# Minibinder design review: holo-[acyl-carrier-protein] synthase

Target, holo-[acyl-carrier-protein] synthase from the Bacillus cereus group: MILGIGFDLVEIERVSRIYKRSPRILQTFLTNKEKVYFDQIMNEHRKFEWLSGRFSAKEAAIKAISSGLGILIKFTDIEILYDELGRPTICLTDEIQSKLLFRVNWNLSITHTKTTAGAFVIIEKIL

Starting binder: GEEALRRLAEEVTRIADEMIEDGEDTSLFYVFAAAYLVKNGVPQEDALRIIAAIRAEVDARNQ

Modelled complex:
């Protein structure tokens, strides 16, 4: 059963301009593990593509859980790293996971053009 | 505390003023600024209210 859906788009250049002006403020939406990964990206275009993808993915996830379950969460309550197949995967913090009455599957897709990052999230109930 | 919150708010205000002076749109910056306040211990509802106040003050100065 689909519990929630979220979608978000962001212009990569808007994200990169804010980062260049204040990297500390922009990086605030990342978890510590995500920051470690971000700091390892050497190519500047890939860096901002990745950063914009993570922002749009977290916005989409927040929209999905808010609309589906009425739960408000912060950007750092969501961690998006890679599974063993290299796919971006959503994990909630233990704090937020404990608030859920049932187990859920997060389905995430992130995509980019040269100028735009986008993400789509579906939350499904696990039976 | 209040001193730490004041410094955070002043930092956000300064950056927003600089962006407007350079002709840049600030709308996305304020999204990150709200997240920045929340990470530094400000409750989300308060962070949104503080950012709205900063935005109003900055907009008024640039008319």
């Amino acid at each position: 059963m689909i519990l929630g859906i979220g979608f978000d788009l962001v212009e990569i250049e808007r994200v990169s301009r804010i980062y260049k002006r204040s990297p500390r403020i922009l990086q605030t939406f990342l978890t510590n593990k995500e920051k470690v990964y971000f700091d390892q990206i050497m190519n500047e275009h890939r860096k901002f593509e990745w950063l914009s993808g993570r922002f749009s993915a977290k916005e989409a996830a927040i929209k999905a859980i808010s609309s589906g379950l009425g739960i408000l969460i912060k950007f750092t309550d969501i961690e998006i790293l890679y599974d063993e197949l290299g796919r971006p995967t959503i994990c909630l913090t233990d704090e937020i996971q404990s608030k859920l009455l049932f187990r859920v599957n997060w389905n995430l897709s992130i995509t980019h053009t040269k100028t735009t990052a986008g993400a789509f999230v579906i939350i499904e109930k696990i039976l | 505390g209040e001193e730490a919150l004041r410094r955070l708010a002043e930092e956000v205000t300064r950056i927003a003023d600089e962006m407007i002076e350079d002709g840049e749109d600030t709308s996305l910056f304020y999204v990150f600024a709200a997240a920045y306040l929340v990470k530094n211990g400000v409750p989300q509802e308060d962070a949104l209210r503080i950012i709205a106040a900063i935005r109003a003050e900055v907009d008024a100065r640039n008319q």

All structures and binding outcomes here were computed, and none was measured.

## The hydrophobic patch and its arginine rim

Round 1 tested p.Val12Ala/p.Leu28Trp. The binder's Val12 grazed target Ile25, while its Leu28 nestled against target Arg14, Val15, Ile18 and Phe55. As a result of these mutations, predicted affinity fell sharply. No reliable pose emerged, perhaps because tryptophan was too bulky for the leucine's site.

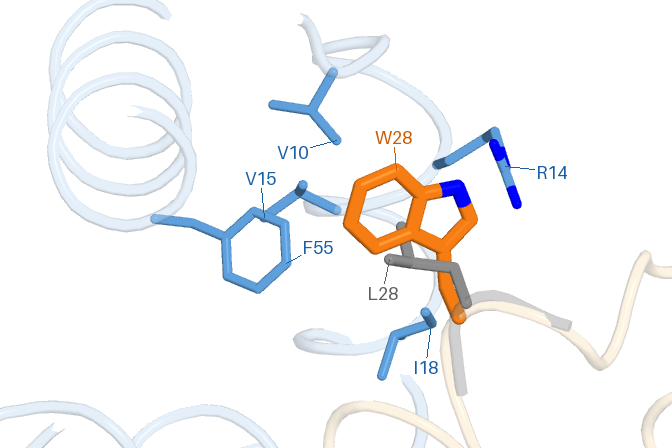
Binder p.Leu28Trp, overlaid on the earlier pose near target Val15, Ile18 and Phe55, with the old side chain gray, the new one orange and target residues blue. In every panel, a dashed line is a polar contact in that particular model; the text follows the consensus of the predictions, so the two can differ.

Round 2 introduced p.Glu11Gln/p.Ala35Pro/p.Tyr36Lys. Glu11 formed a salt bridge with target Arg24, Ala35 touched target Phe75, and Tyr36 hydrogen-bonded to that arginine while resting on target Ile25 and Thr28. Owing to the changes, the modeled complex weakened greatly. Its pose was uncertain; proline may have distorted helix 2, and lysine may have repelled the arginine.

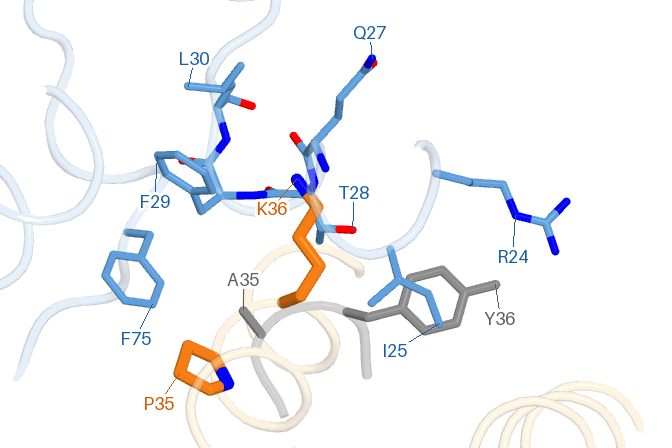
p.Ala35Pro/p.Tyr36Lys on the earlier pose, near target Arg24, Thr28 and Phe75.

In round 3, p.Glu11Val/p.Glu24Trp/p.Asp25Trp replaced acids paired with target Arg24, Arg21 and Arg14, respectively. Set against the baseline, still the starting design, predicted binding was far inferior. The variant had no dependable placement, plausibly because hydrophobic side chains could not replace the charge pairing.

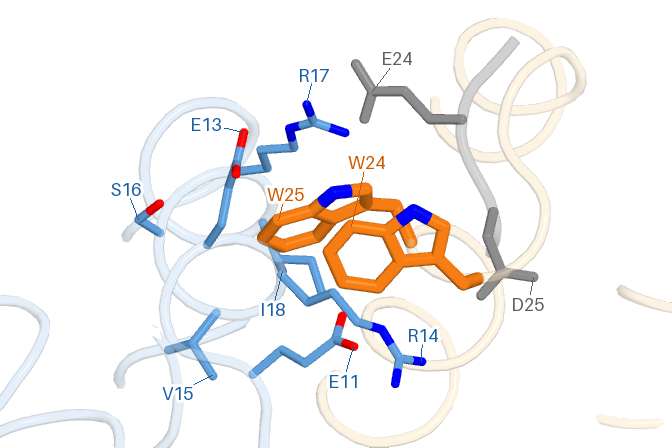
p.Glu24Trp/p.Asp25Trp on the earlier pose, near target Arg14, Arg17 and Ile18.

## Helices 1 and 2 around target Ile25 and Thr28

Round 4 tried p.Phe29Tyr/p.Lys39Asn. Phe29 lay against target Ile18 and Ile25. Lys39 touched target Thr28 and hydrogen-bonded to the target's Leu30 backbone, but sat near the like charge of target Lys35. Judged against the baseline, the predicted hold was looser. Asn39 hydrogen-bonded to target Thr76 and the backbone of target Gln27 and Thr28, but Tyr29 and Tyr36 both lost target Ile25. Disturbed packing may have outweighed the polar gains.

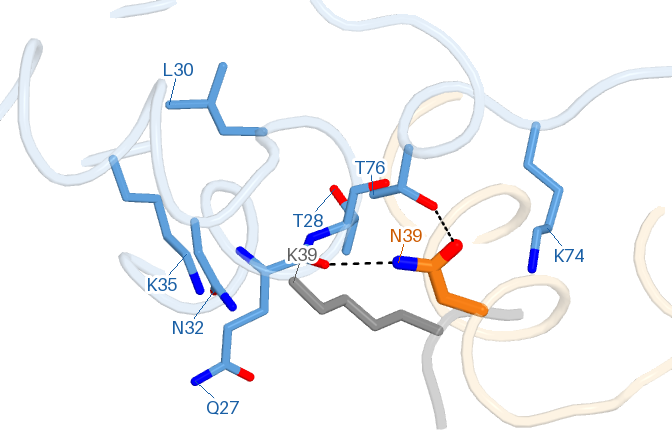
p.Lys39Asn near target Gln27, Thr28, Lys35 and Thr76.

Round 5 made p.Glu11Asp/p.Ile15Tyr/p.Met19Gln in helix 1. Glu11 paired with target Arg24, Ile15 brushed target Arg21, Ser22 and Ile25, and Met19 leaned on target Arg21. Under these mutations, modeled binding was much worse. With no trustworthy pose, the shorter acid, bulkier ring and more polar glutamine all remained possible causes.

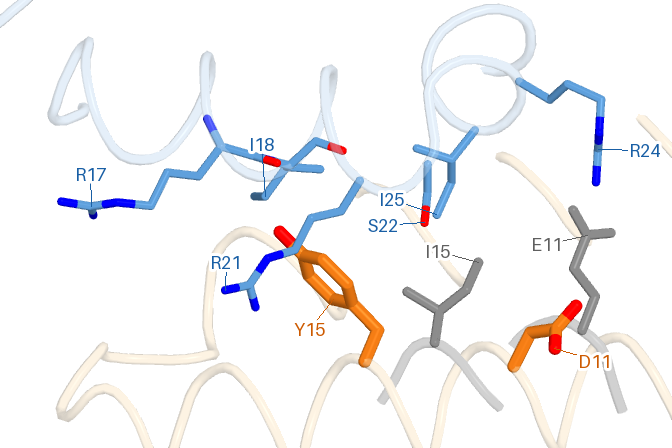
p.Glu11Asp/p.Ile15Tyr near target Arg21, Ser22, Arg24 and Ile25.

Round 6 combined p.Glu11Gln/p.Glu24Asn/p.Tyr36Leu. The glutamates paired with target Arg24 and Arg21, and Tyr36 contacted target Arg24, Ile25 and Thr28. Following the substitutions, the complex showed severely impaired predicted binding. It could not be placed reliably, probably because two charges and a hydrogen-bonding hydroxyl had gone at once.

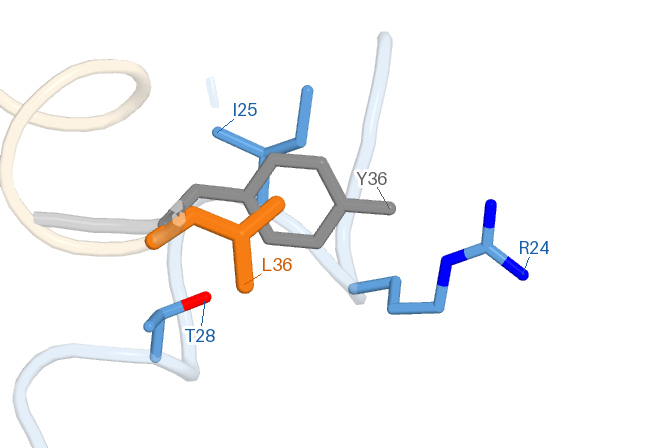
p.Tyr36Leu on the earlier pose, near target Arg24, Ile25 and Thr28.

Round 7 tested p.Phe29Met alone, replacing the ring against target Ile18 and Ile25. As a result, computed affinity dropped steeply. No convincing pose remained. Together with the earlier tyrosine variant, this suggested a need for a rigid, wholly nonpolar ring.

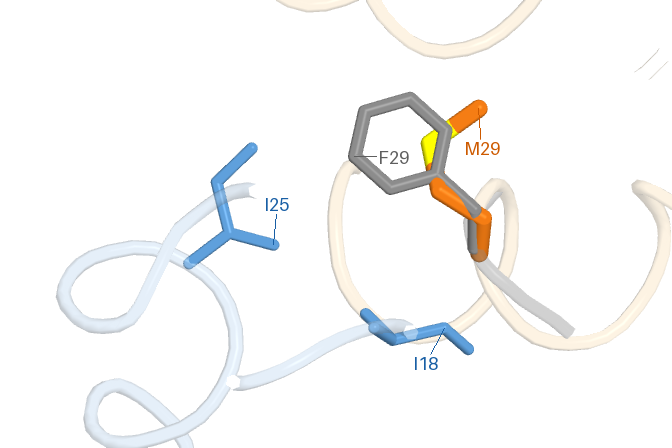
p.Phe29Met near target Ile18 and Ile25.

In round 8, p.Lys39Glu reversed the charge that lay by target Thr28, Leu30 and Lys35. Owing to this mutation, the modeled complex strengthened greatly, and the variant became the baseline. Glu39 formed a salt bridge with target Lys74, hydrogen-bonded to target Thr76 and packed against both threonines; Glu11 also reached target Ile25. An acid apparently turned repulsion into attraction at this lysine-flanked site.

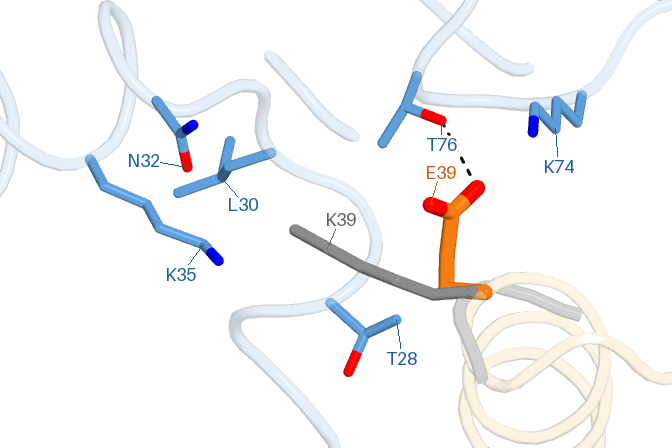
p.Lys39Glu near target Thr28, Lys35, Lys74 and Thr76.

## Helix 3 and the outer positions

Round 9 applied p.Glu45Leu/p.Leu48Lys to two helix 3 residues without persistent target contacts. Set against the baseline, predicted binding was superior, and both mutations were carried forward. Neither new residue engaged the target, so contacts did not explain the gain.

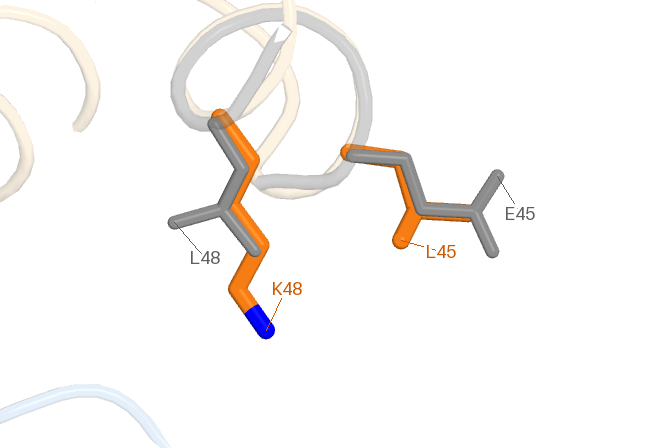
p.Glu45Leu/p.Leu48Lys, with no target residue close enough to draw.

Round 10 tried p.Ala9Val/p.Gln44Leu. Ala9 had no lasting target contact, and Gln44 touched target Leu72. The predicted hold was neither appreciably firmer nor looser, and the baseline stayed. Val9 remained out of contact and Leu44 touched the same leucine, which probably left the interface much as it was.

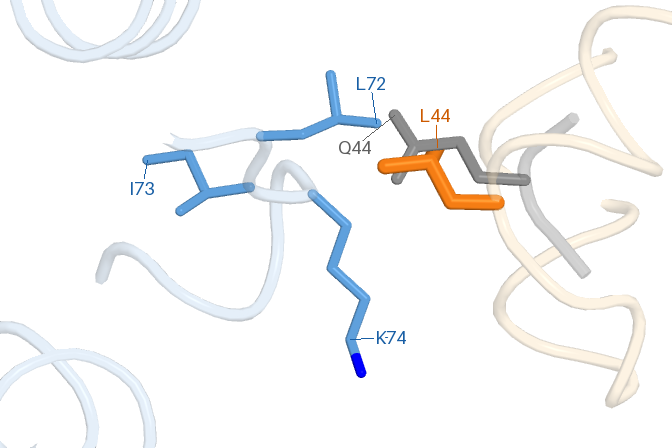
p.Gln44Leu near target Leu72, Ile73 and Lys74.

## The central face of helix 2

Round 11 introduced p.Ala33Val/p.Ala35Ile/p.Tyr36Phe. Ala33 skimmed target Ile25, Ala35 met target Phe75, and Tyr36 rested on target Ile25 and Thr28. Under these mutations, predicted binding was far worse. Ile35 added contact with target Phe29 and Phe36 with target Arg24, while Glu11 lost target Ile25. Despite the added contacts, the two β-branched residues may have crowded the interface or strained the helix.

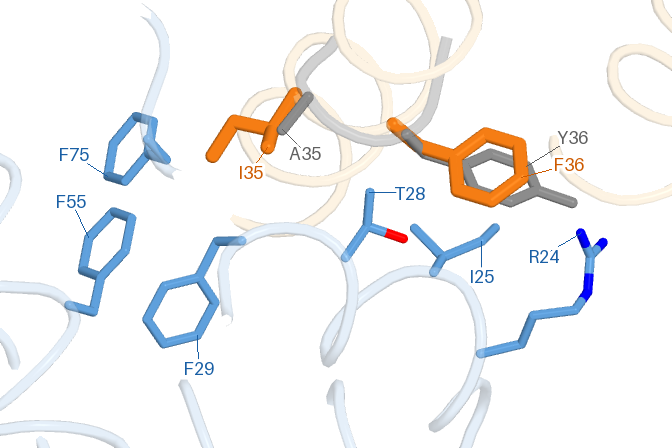
p.Ala35Ile/p.Tyr36Phe near target Arg24, Ile25, Phe29 and Phe75.

Round 12 tested p.Phe32Trp/p.Glu39Arg. Phe32 sat among target Ile18, Leu26, Phe29 and Phe55, and Glu39 engaged target Thr28, Lys74 and Thr76. Following the changes, modeled binding was heavily impaired. Trp32 additionally reached target Val15. Arg39 hydrogen-bonded to the target backbone but lost the salt bridge and the hydrogen bond to target Thr76. Restored positive charge was a likely cost, though the larger ring may have contributed.

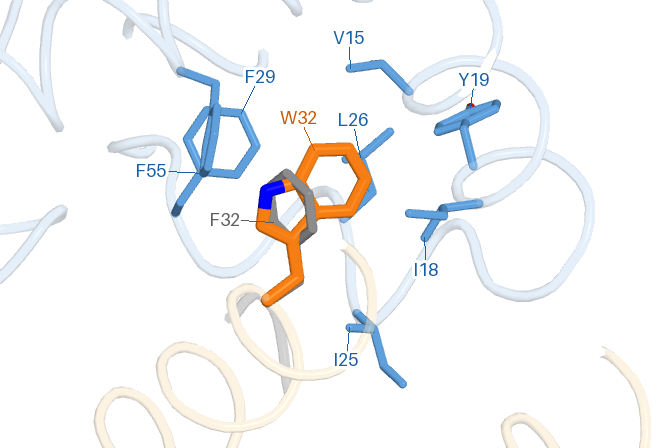
p.Phe32Trp near target Val15, Ile18, Leu26, Phe29 and Phe55.

## The polar edges and neighboring packing

In round 13, p.Glu18Arg/p.Glu24Lys replaced two acids by target Arg21, the first barely in contact and the second salt-bridged. As a result, predicted affinity decreased sharply. No credible pose was found, consistent with two new positive charges repelling the arginine.

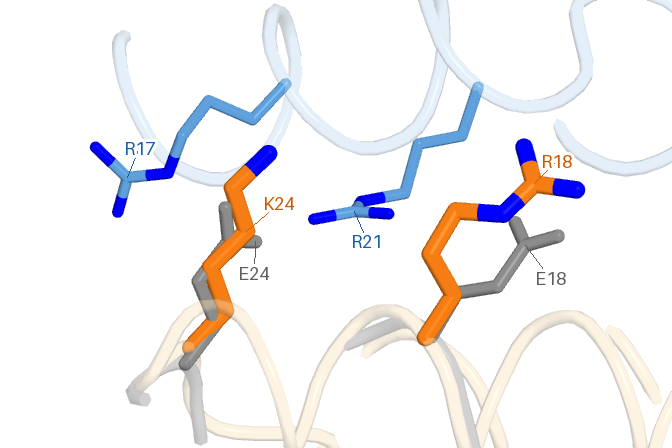
p.Glu18Arg/p.Glu24Lys on the earlier pose, near target Arg17 and Arg21.

Round 14 combined p.Asp17Asn/p.Ala35Ser/p.Gln44Leu. Asp17 made no sustained target contact, Ala35 touched target Phe75, and Gln44 touched target Leu72. Owing to these mutations, the modeled complex strengthened, giving a new baseline. Ser35 kept its packing and hydrogen-bonded to the backbone of target Thr28, while Leu44 extended to target Ile73. Since Leu44 had brought no gain alongside Val9, the small hydrogen-bond donor was a plausible contributor, but it was not isolated.

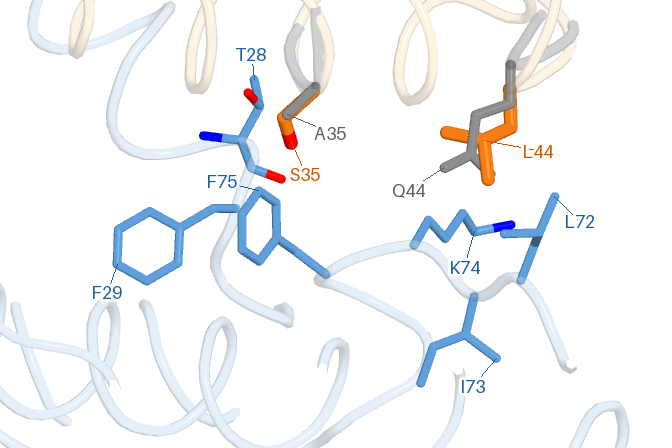
p.Ala35Ser/p.Gln44Leu near target Thr28, Leu72, Ile73 and Phe75.

Round 15 made p.Glu11Arg/p.Glu39Phe. Glu11 paired with target Arg24. Glu39 touched target Thr28 and hydrogen-bonded to target Thr76, though this baseline no longer showed its salt bridge. Set against the baseline, predicted binding was inferior. Arg11 lost steady contact and Phe39 kept only target Thr28, suggesting that the acids had suited these basic surroundings better.

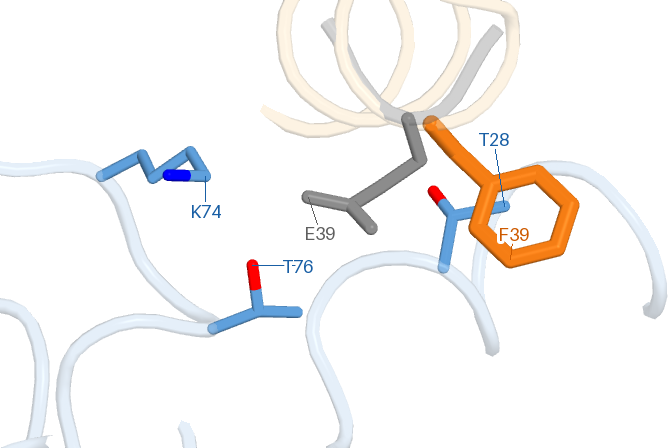
p.Glu39Phe near target Thr28, Lys74 and Thr76.

Round 16 tried p.Glu11Leu/p.Leu44Glu, replacing the partner of target Arg24 and the leucine against target Leu72 and Ile73. Judged against the baseline, the predicted hold was far looser. The pose was unresolved; removing a salt bridge and putting charge beside hydrophobic residues could both have hurt.

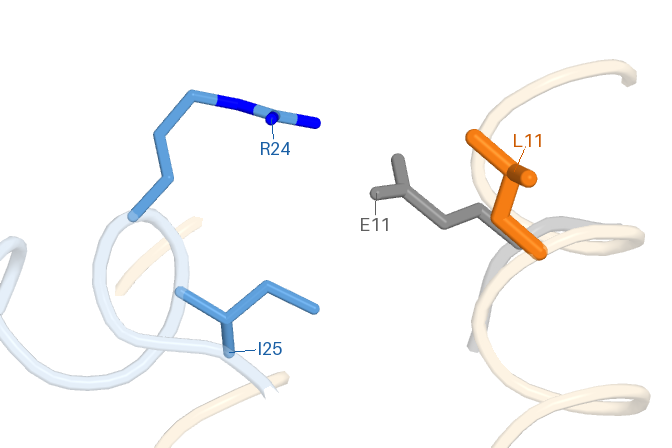
p.Glu11Leu on the earlier pose, near target Arg24 and Ile25.

Round 17 tested p.Phe32Tyr/p.Glu39Tyr. Phe32 occupied the site lined by target Ile18, Leu26, Phe29 and Phe55, and Glu39 contacted target Thr28 and Thr76. Under these mutations, computed binding was much worse. Tyr32 lost target Leu26, and Tyr39 lost target Thr76. A hydroxyl in the nonpolar site and the missing acid were both plausible costs.

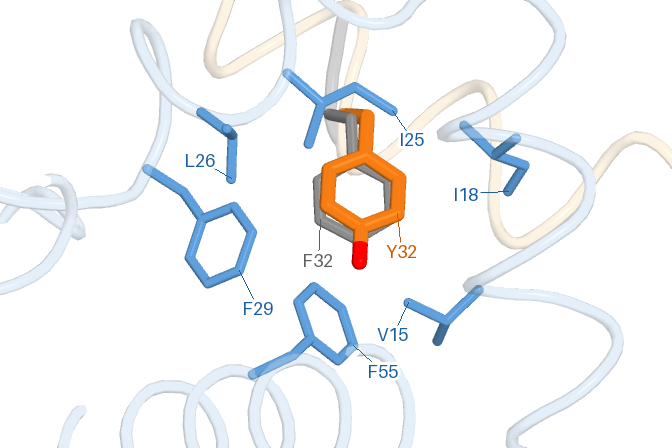
p.Phe32Tyr near target Ile18, Leu26, Phe29 and Phe55.

## The resulting interface

The best design came from round 14 and carried p.Asp17Asn/p.Ala35Ser/p.Lys39Glu/p.Gln44Leu/p.Glu45Leu/p.Leu48Lys. It had a confidently modeled interface and was predicted to bind far better than the start.

Final binder: GEEALRRLAEEVTRIANEMIEDGEDTSLFYVFAASYLVENGVPLLDAKRIIAAIRAEVDARNQ

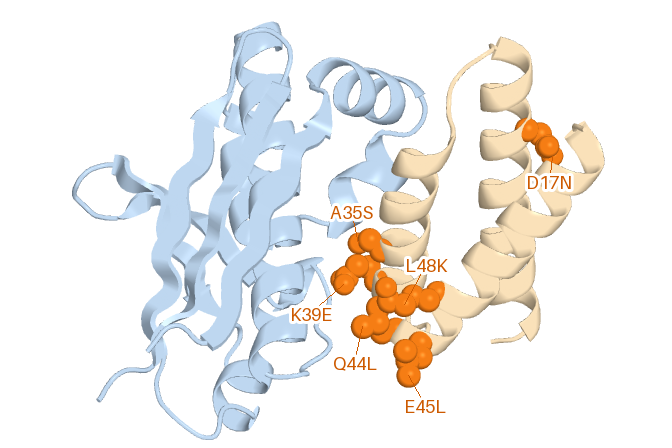
The final complex, with the target pale blue, the binder pale orange and side chains differing from the start as orange spheres.

The predictions favored a nonpolar center on binder helix 2, with Leu28, Phe29, Val31 and Phe32 covering the patch around target Ile18, Ile25, Phe29, Phe55 and Phe75. Tyr36 beside them supplied both packing and hydrogen bonds. Around this center, they favored binder acids facing target arginines: Glu11 for Arg24; Glu18, Asp22 and Glu24 for Arg21; and Asp25 for Arg14. Binder position 39 did best with glutamate, position 35 with a small residue such as serine, and position 44 accommodated leucine against target Leu72 and Ile73.

The predictions argued against removing or reversing the rim's negative charges, enlarging the central side chains, adding hydroxyls to the phenylalanines, or placing proline or isoleucine at binder position 35. Most of these warnings rested on combined mutations. The only isolated evidence was for keeping phenylalanine over methionine at binder position 29 and choosing glutamate over lysine at 39.